# Fitting a nanobody to the strands and loops of an adhesin domain

How does a binder grip a surface that is mostly polar? This site, on a putative auto-transporter adhesin head GIN domain-containing protein from *Algibacter lectus*, scatters a few greasy side chains among amides, hydroxyls and charges. Covering the greasy ones can pay, but any polar group buried along the way loses its water and needs a new partner.

The target sequence: MGQAQSVEKVKGNRNVTIQQTPVNSFKTIIIDEGFEIDLVYSKEPYVEIETDENIHEFFVLNLRDSVLNIDLTKRVTSKKRLNIKVAYDDFLTTIETRDNAEVHSLSTINADNMTLITSGNSEAGLTIKTENFNFEGLDKSDTKLNVTANTSKVILNGNSKLEL

The starting nanobody: QVQLQESGGGLVQPGGSLRLSCAASGSTFSTYDMGWYRQDPGKGRELVALINTDGGANYAGSVKGRFTISRDNAKNTVYLEMSSLKPEDTAVYYCNAWRFLLGYGMEDFWGQGTQVTVSS

This is the structural model for those sequences.
Amino acid sequence: MGQAQSVEKVKGNRNVTIQQTPVNSFKTIIIDEGFEIDLVYSKEPYVEIETDENIHEFFVLNLRDSVLNIDLTKRVTSKKRLNIKVAYDDFLTTIETRDNAEVHSLSTINADNMTLITSGNSEAGLTIKTENFNFEGLDKSDTKLNVTANTSKVILNGNSKLEL
Amino acid sequence: QVQLQESGGGLVQPGGSLRLSCAASGSTFSTYDMGWYRQDPGKGRELVALINTDGGANYAGSVKGRFTISRDNAKNTVYLEMSSLKPEDTAVYYCNAWRFLLGYGMEDFWGQGTQVTVSS
Repeated sequence: MGQAQSVEKVKGNRNVTIQQTPVNSFKTIIIDEGFEIDLVYSKEPYVEIETDENIHEFFVLNLRDSVLNIDLTKRVTSKKRLNIKVAYDDFLTTIETRDNAEVHSLSTINADNMTLITSGNSEAGLTIKTENFNFEGLDKSDTKLNVTANTSKVILNGNSKLEL
Repeated sequence: QVQLQESGGGLVQPGGSLRLSCAASGSTFSTYDMGWYRQDPGKGRELVALINTDGGANYAGSVKGRFTISRDNAKNTVYLEMSSLKPEDTAVYYCNAWRFLLGYGMEDFWGQGTQVTVSS
């Protein structure tokens, strides 16, 4: 099947390996499709993917003008494992989840400003300490937050859900 | 729409100082996060410094302690004070304005760039 016609399929080879790829600093991460991502802090940003060995080459890390997004160039029909960890530094100000994506923080996210936007059927579970917090929930998204902030702006639209 | 115009670039000796300015027009400047990026030929643009709407600033490790970003909302201007300049700071410097708009996504505007050359 040609690439111009449709997205090719791939089956994972069940031999799990870990690849860690350094990335430049980003201020925005957008998680879409069905990706599930864990966020961690690091002075040296990176993306770590634990998955079947033959799937790694189909991941694309798009970083353009400080906006990070992760894609796949093939449809993965089966896999033994997929764990994605994204390390962010002090430049992170915006987290956006779309489609059926999920994002979780493994530790408290500290920032002067933090904006979280959730849409589609996406899910977010985050612990945030910030001066200014902005949140917009859209569609059927489901967000669970533990937030400490000096100021907050919260807007819920559609059937979106927020638990504090 | 926001239009951004950088100025203040030039040729400077190592250890020297420059002040870059970025003037904004056609918008409510105070609602935007502002940033400075730099670009070497053949590379992508690298984030150098960011200043949020409340004045909080963040810096790349390579410039921390040498560069200072600031904003003057009354003049719709963001500045980059550069000191202790090194040859590796040579680049085209771009001003960027960024904000999230409810229902429309992220707005992102760029200036045309100003050249900084650090050479003896």

Residues are numbered sequentially along each chain, not by an antibody scheme. All structures and binding outcomes here are computed, and none is measured. Each trial mutates the current lead, initially the starting nanobody, and is compared with it.

## CDR3 along the target's strands

Q: The binder's Asn96 hydrogen-bonds to the target's Lys27. What does Asn96Arg do?

A: The variant is far less likely to bind, by the model, and has no reliable pose. Arginine probably brings too much bulk and a positive charge next to the lysine.

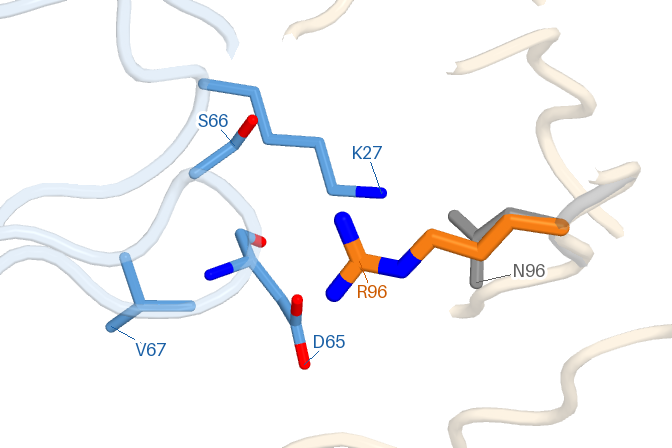
Asn96Arg, overlaid on the earlier pose near Lys27, Asp65 and Ser66, with the old side chain gray, the new one orange and target residues blue. Throughout, dashed lines are the polar contacts of just the one model drawn; the discussion ignores those that don't recur across predictions.

Q: The binder's Leu102 rests against the target's Ile155. How does Leu102Phe fare?

A: It is computed to be favorable and joins the current lead. The ring keeps Ile155 and also reaches the target's Asn134 and Glu136, suggesting that a broad, flat side chain covers these strands more fully.

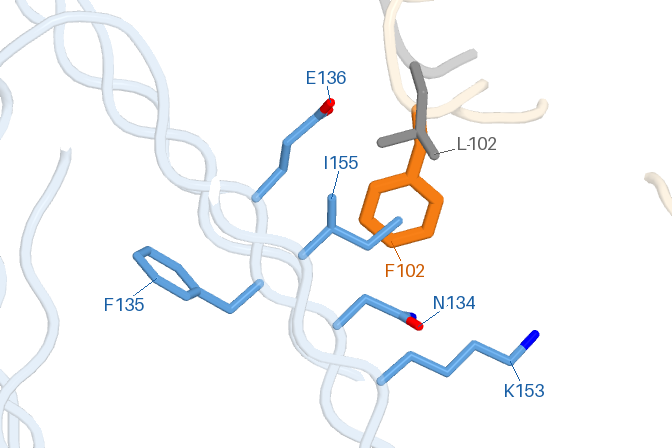
Leu102Phe beside the target's Asn134, Glu136 and Ile155.

Q: Next door, the binder's Gly103 makes a backbone hydrogen bond to the target's Glu136. What follows from Gly103Ala?

A: The result is a poorer predicted binder. Alanine only grazes Glu136, and the hydrogen bond is gone. The loop may need glycine's small size or backbone freedom to make that bond.

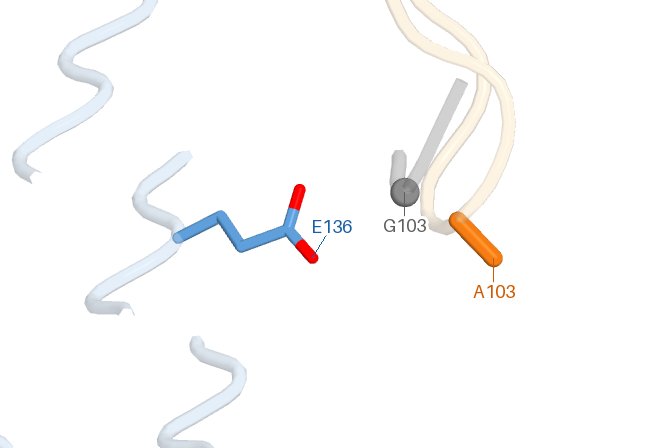
Gly103Ala next to the target's Glu136.

Q: The binder's Phe102 lies across the target's Asn134, Glu136 and Ile155. What about the larger ring of Phe102Trp?

A: This mutation is predicted to be very harmful, and the model cannot settle on a complex. Tryptophan's fused rings may be too wide for the space.

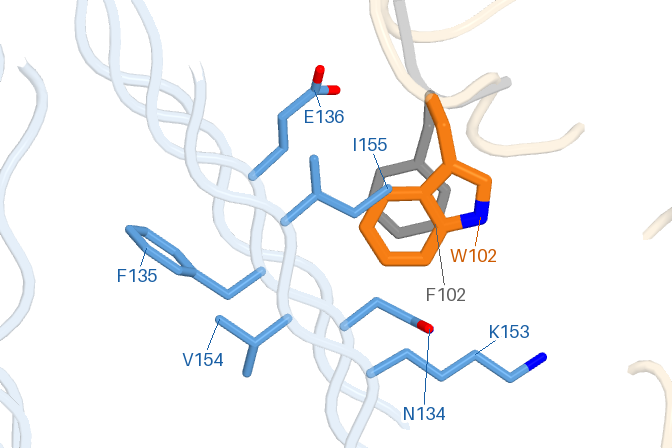
Phe102Trp with the target's Asn134, Glu136, Lys153 and Ile155.

Q: The binder's Phe100 sits on the target's Thr115 and Ile117. How does Phe100Ile compare?

A: It is expected to be a much weaker binder, with no dependable pose. Isoleucine is greasy too, but it is shorter and branches near the backbone, so it probably cannot cover the same patch.

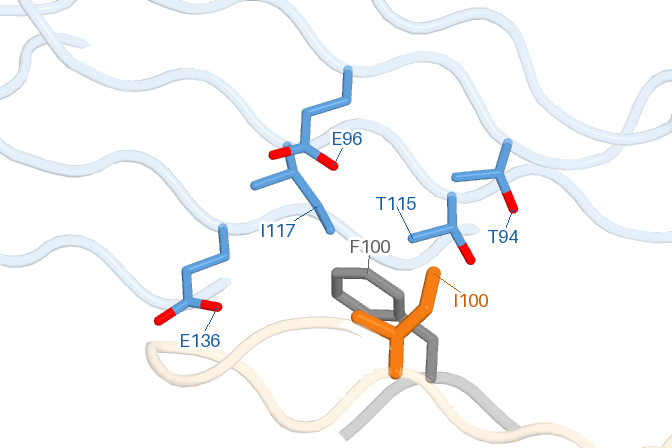
Phe100Ile near the target's Thr115, Ile117 and Glu136.

Q: Phe102Tyr adds a hydroxyl to the binder ring that touches the target's Asn134, Glu136 and Ile155. Does it matter?

A: It is predicted to be harmless but no real gain, so Phe102 stays. Tyrosine hydrogen-bonds to the target's Asn134 and the backbone of Phe135 and Lys153, while packing against Glu136, Lys153 and Ile155. The new bonds may only repay the cost of taking those polar groups out of water.

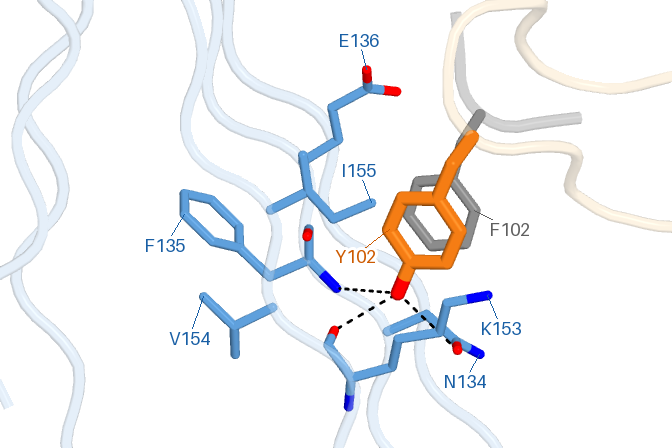
Phe102Tyr among the target's Asn134, Phe135, Glu136, Lys153 and Ile155.

## Around the target's Phe91, and CDR3 again

Q: In the binder's CDR2, Leu50 presses on the target's Phe91, which Tyr59 only brushes. What happens with Leu50Ala and Tyr59Val together?

A: The pair is computed to be strongly unfavorable, leaving the pose uncertain. Lost leucine cover over Phe91 is a plausible cause, though this trial cannot separate the mutations.

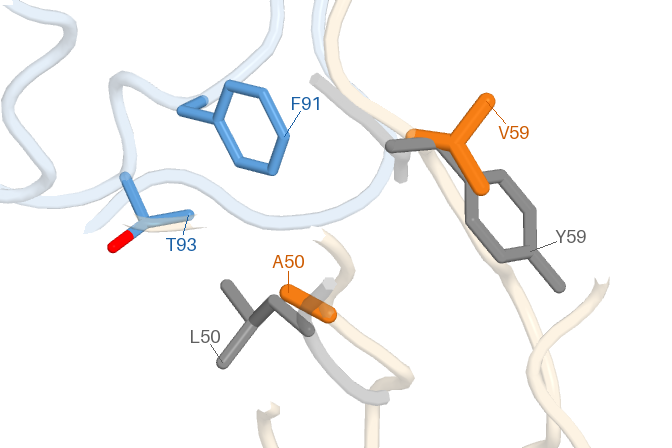
Leu50Ala and Tyr59Val near the target's Phe91 and Thr93.

Q: Phe102Gly removes the binder side chain that spans the target's Asn134, Glu136 and Ile155. What is the effect?

A: By the model, binding becomes much less likely, and no clear pose emerges. Glycine presumably leaves the patch bare and may also loosen the loop.

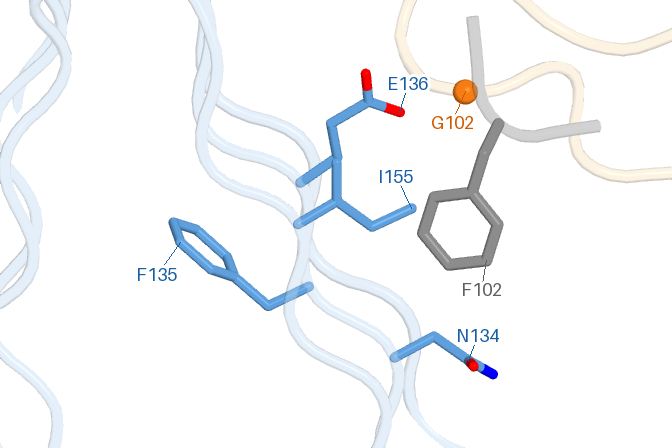
Phe102Gly opposite the target's Asn134, Glu136 and Ile155.

Q: The binder's Asn58 also leans on the target's Phe91. How does the similarly shaped Asn58Asp behave?

A: It gives a far poorer predicted binder that the model cannot place with confidence. Charge is the likely reason, since the new carboxylate would sit near the target's Asp90 and against a nonpolar ring.

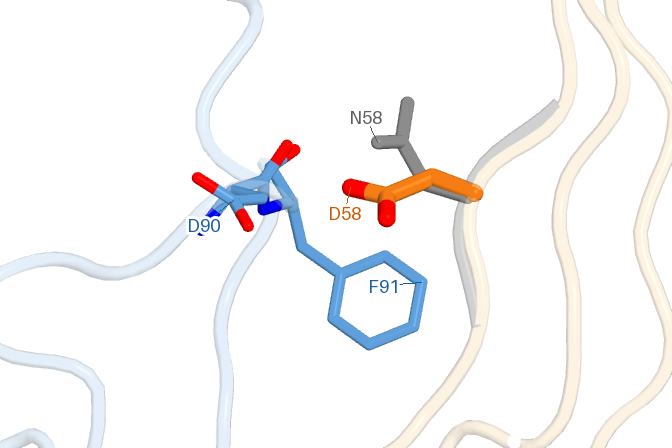
Asn58Asp, overlaid on the earlier pose beside the target's Asp90 and Phe91.

Q: Gly103Lys puts a positive side chain where the binder's backbone bonds to the target's acidic Glu136. What comes of it?

A: The mutation is predicted to be severely harmful, with no trustworthy pose. A salt bridge looks possible on paper, but together with the alanine result, this suggests that keeping glycine matters more than matching charge.

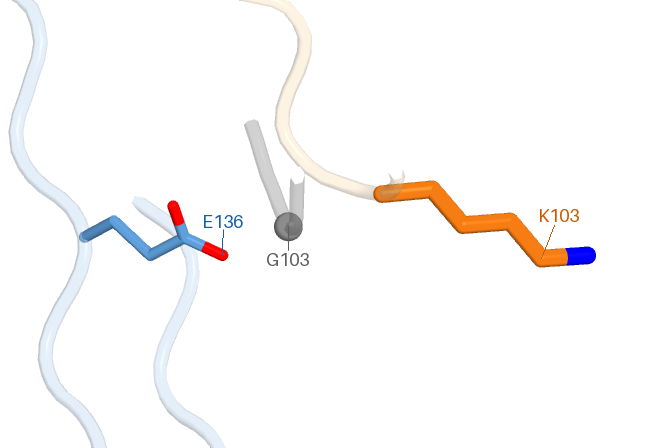
Gly103Lys, overlaid on the earlier pose next to the target's Glu136.

Q: Phe102His sets a different ring against the target's Asn134, Glu136 and Ile155. How does it do?

A: A much weaker binder is expected, and its placement is unresolved. Histidine is smaller and more polar, so it probably makes a poor partner for Ile155. Tyrosine, by contrast, keeps the benzene ring and confines its polarity to the tip.

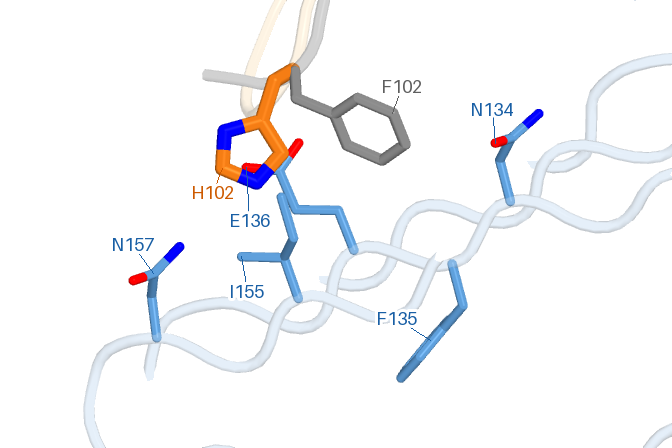
Phe102His, overlaid on the earlier pose near the target's Asn134, Glu136 and Ile155.

## CDR2 and CDR3 across the site

Q: The binder's Asp54 hydrogen-bonds to the target's Asn132. What does the extra methylene of Asp54Glu bring?

A: This variant is more likely to bind, by the model, and becomes the current lead. Yet glutamate loses the hydrogen bond and only skims Asn132, so the contacts do not explain the gain.

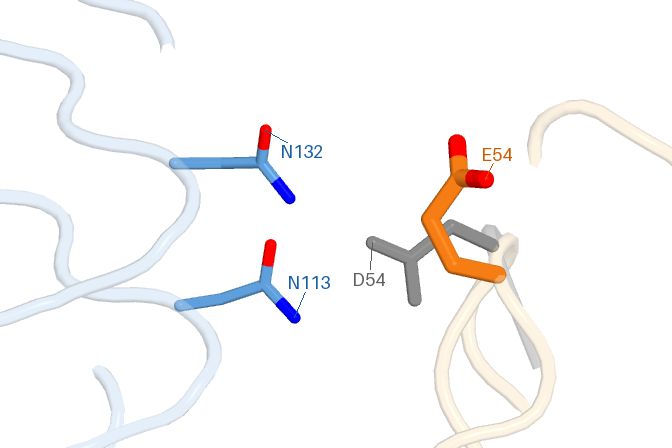
Asp54Glu near the target's Asn113 and Asn132.

Q: The binder's Tyr59 brushes the target's Phe91, and its Trp98 lies against the target's Lys27. How do Tyr59Val and Trp98Phe fare together?

A: They make a better predicted binder, and both are carried forward. Val59 still barely reaches Phe91, and Phe98 still rests on Lys27. The smaller ring may fit more easily, but the contacts reveal little, and neither mutation can be credited alone. Since Val59 is tolerated here, Leu50Ala looks the likelier cause of the earlier loss.

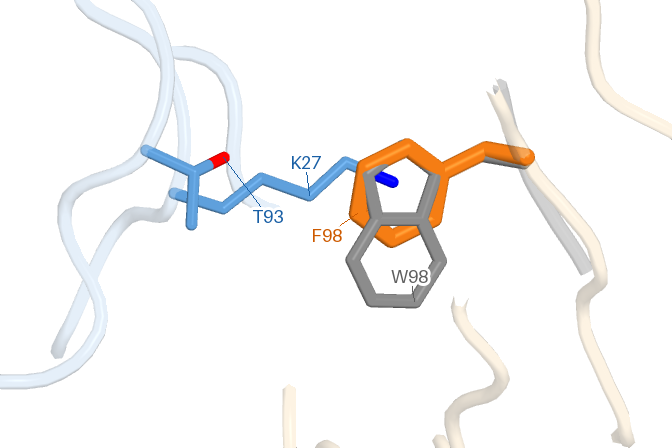
Trp98Phe beside the target's Lys27 and Thr93.

Q: In the current lead, Asn96 has only a glancing contact with the target's Lys27, while Phe100 covers the target's Thr115, Ile117, Asn134 and Glu136. What do Asn96Ile and Phe100Gly do?

A: Together they are computed to be highly unfavorable, and no convincing complex forms. Losing the broadly packed ring is a likely reason, although isoleucine at 96 may contribute.

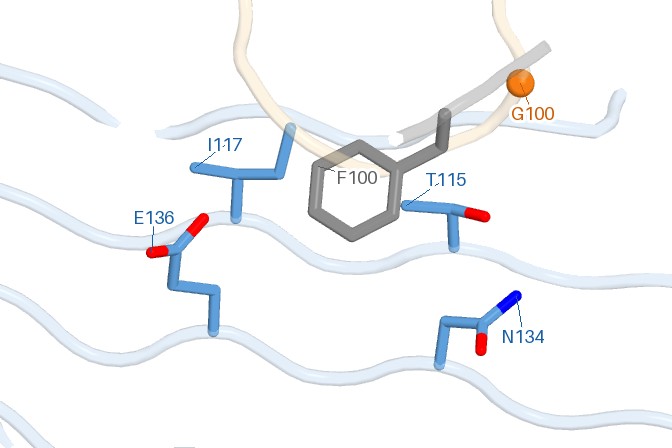
Phe100Gly, overlaid on the earlier pose over the target's Thr115, Ile117, Asn134 and Glu136.

Q: The binder's Phe100 still covers that patch, and Phe102 now meets the target's Asn134, Glu136, Lys153 and Ile155. What about Phe100Lys with Phe102Leu?

A: The combination is expected to bind far more weakly and has no well-defined pose. Lysine would put a charge over the target's Ile117, and leucine undoes an earlier predicted gain. Either or both could be responsible.

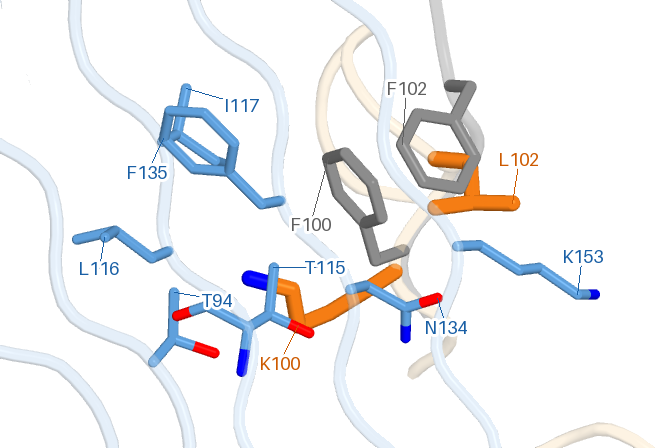
Phe100Lys and Phe102Leu, overlaid on the earlier pose near the target's Thr115, Ile117, Asn134 and Lys153.

## The whole interface

The best design overall carries Asp54Glu, Tyr59Val, Trp98Phe and Leu102Phe. It is a far better predicted binder than the start, and its interface is modelled with confidence.

Its sequence: QVQLQESGGGLVQPGGSLRLSCAASGSTFSTYDMGWYRQDPGKGRELVALINTEGGANVAGSVKGRFTISRDNAKNTVYLEMSSLKPEDTAVYYCNAFRFLFGYGMEDFWGQGTQVTVSS

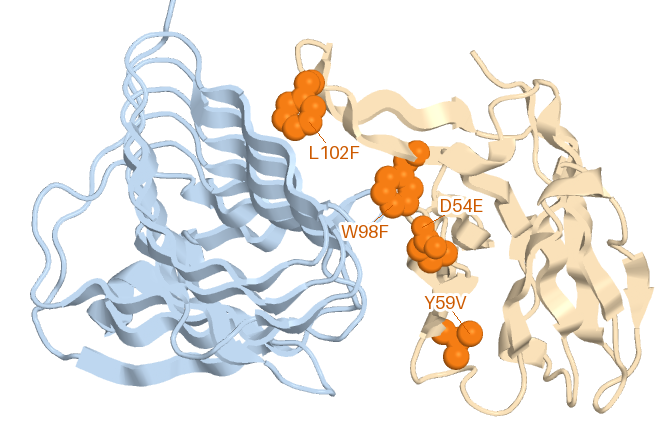
The final complex, with the target pale blue, the binder pale orange and the side chains that differ from the start as orange spheres.

On the target's strands, the predictions favor two benzene rings from CDR3: Phe100 over Thr115 and Ile117, and phenylalanine or tyrosine at 102 over Ile155. Glycine is preferred at binder position 103, where the backbone bonds to the target's Glu136.

Around the target's Phe91, the favored design keeps nonpolar cover from Leu47, Leu50 and Ala60, with a neutral Asn58 bonding to the backbone of the target's Asp90. The binder's Phe98 lies against the target's Lys27. Glu54 is favored for unclear reasons, while Val59 and Phe98 are supported only as a pair.

The framework supplies contacts that no trial tests. Its Tyr37 hydrogen-bonds to the target's Lys27 and Ser66, while Arg45 forms a salt bridge with the target's Asp65 and Trp110 packs against it.

The predictions argue against arginine at binder position 96, aspartate at 58, giving up the ring at 100, tryptophan, histidine or glycine at 102, and adding a side chain at 103. At this site, they tend to reward well-fitted packing more than extra hydrogen bonds or charges.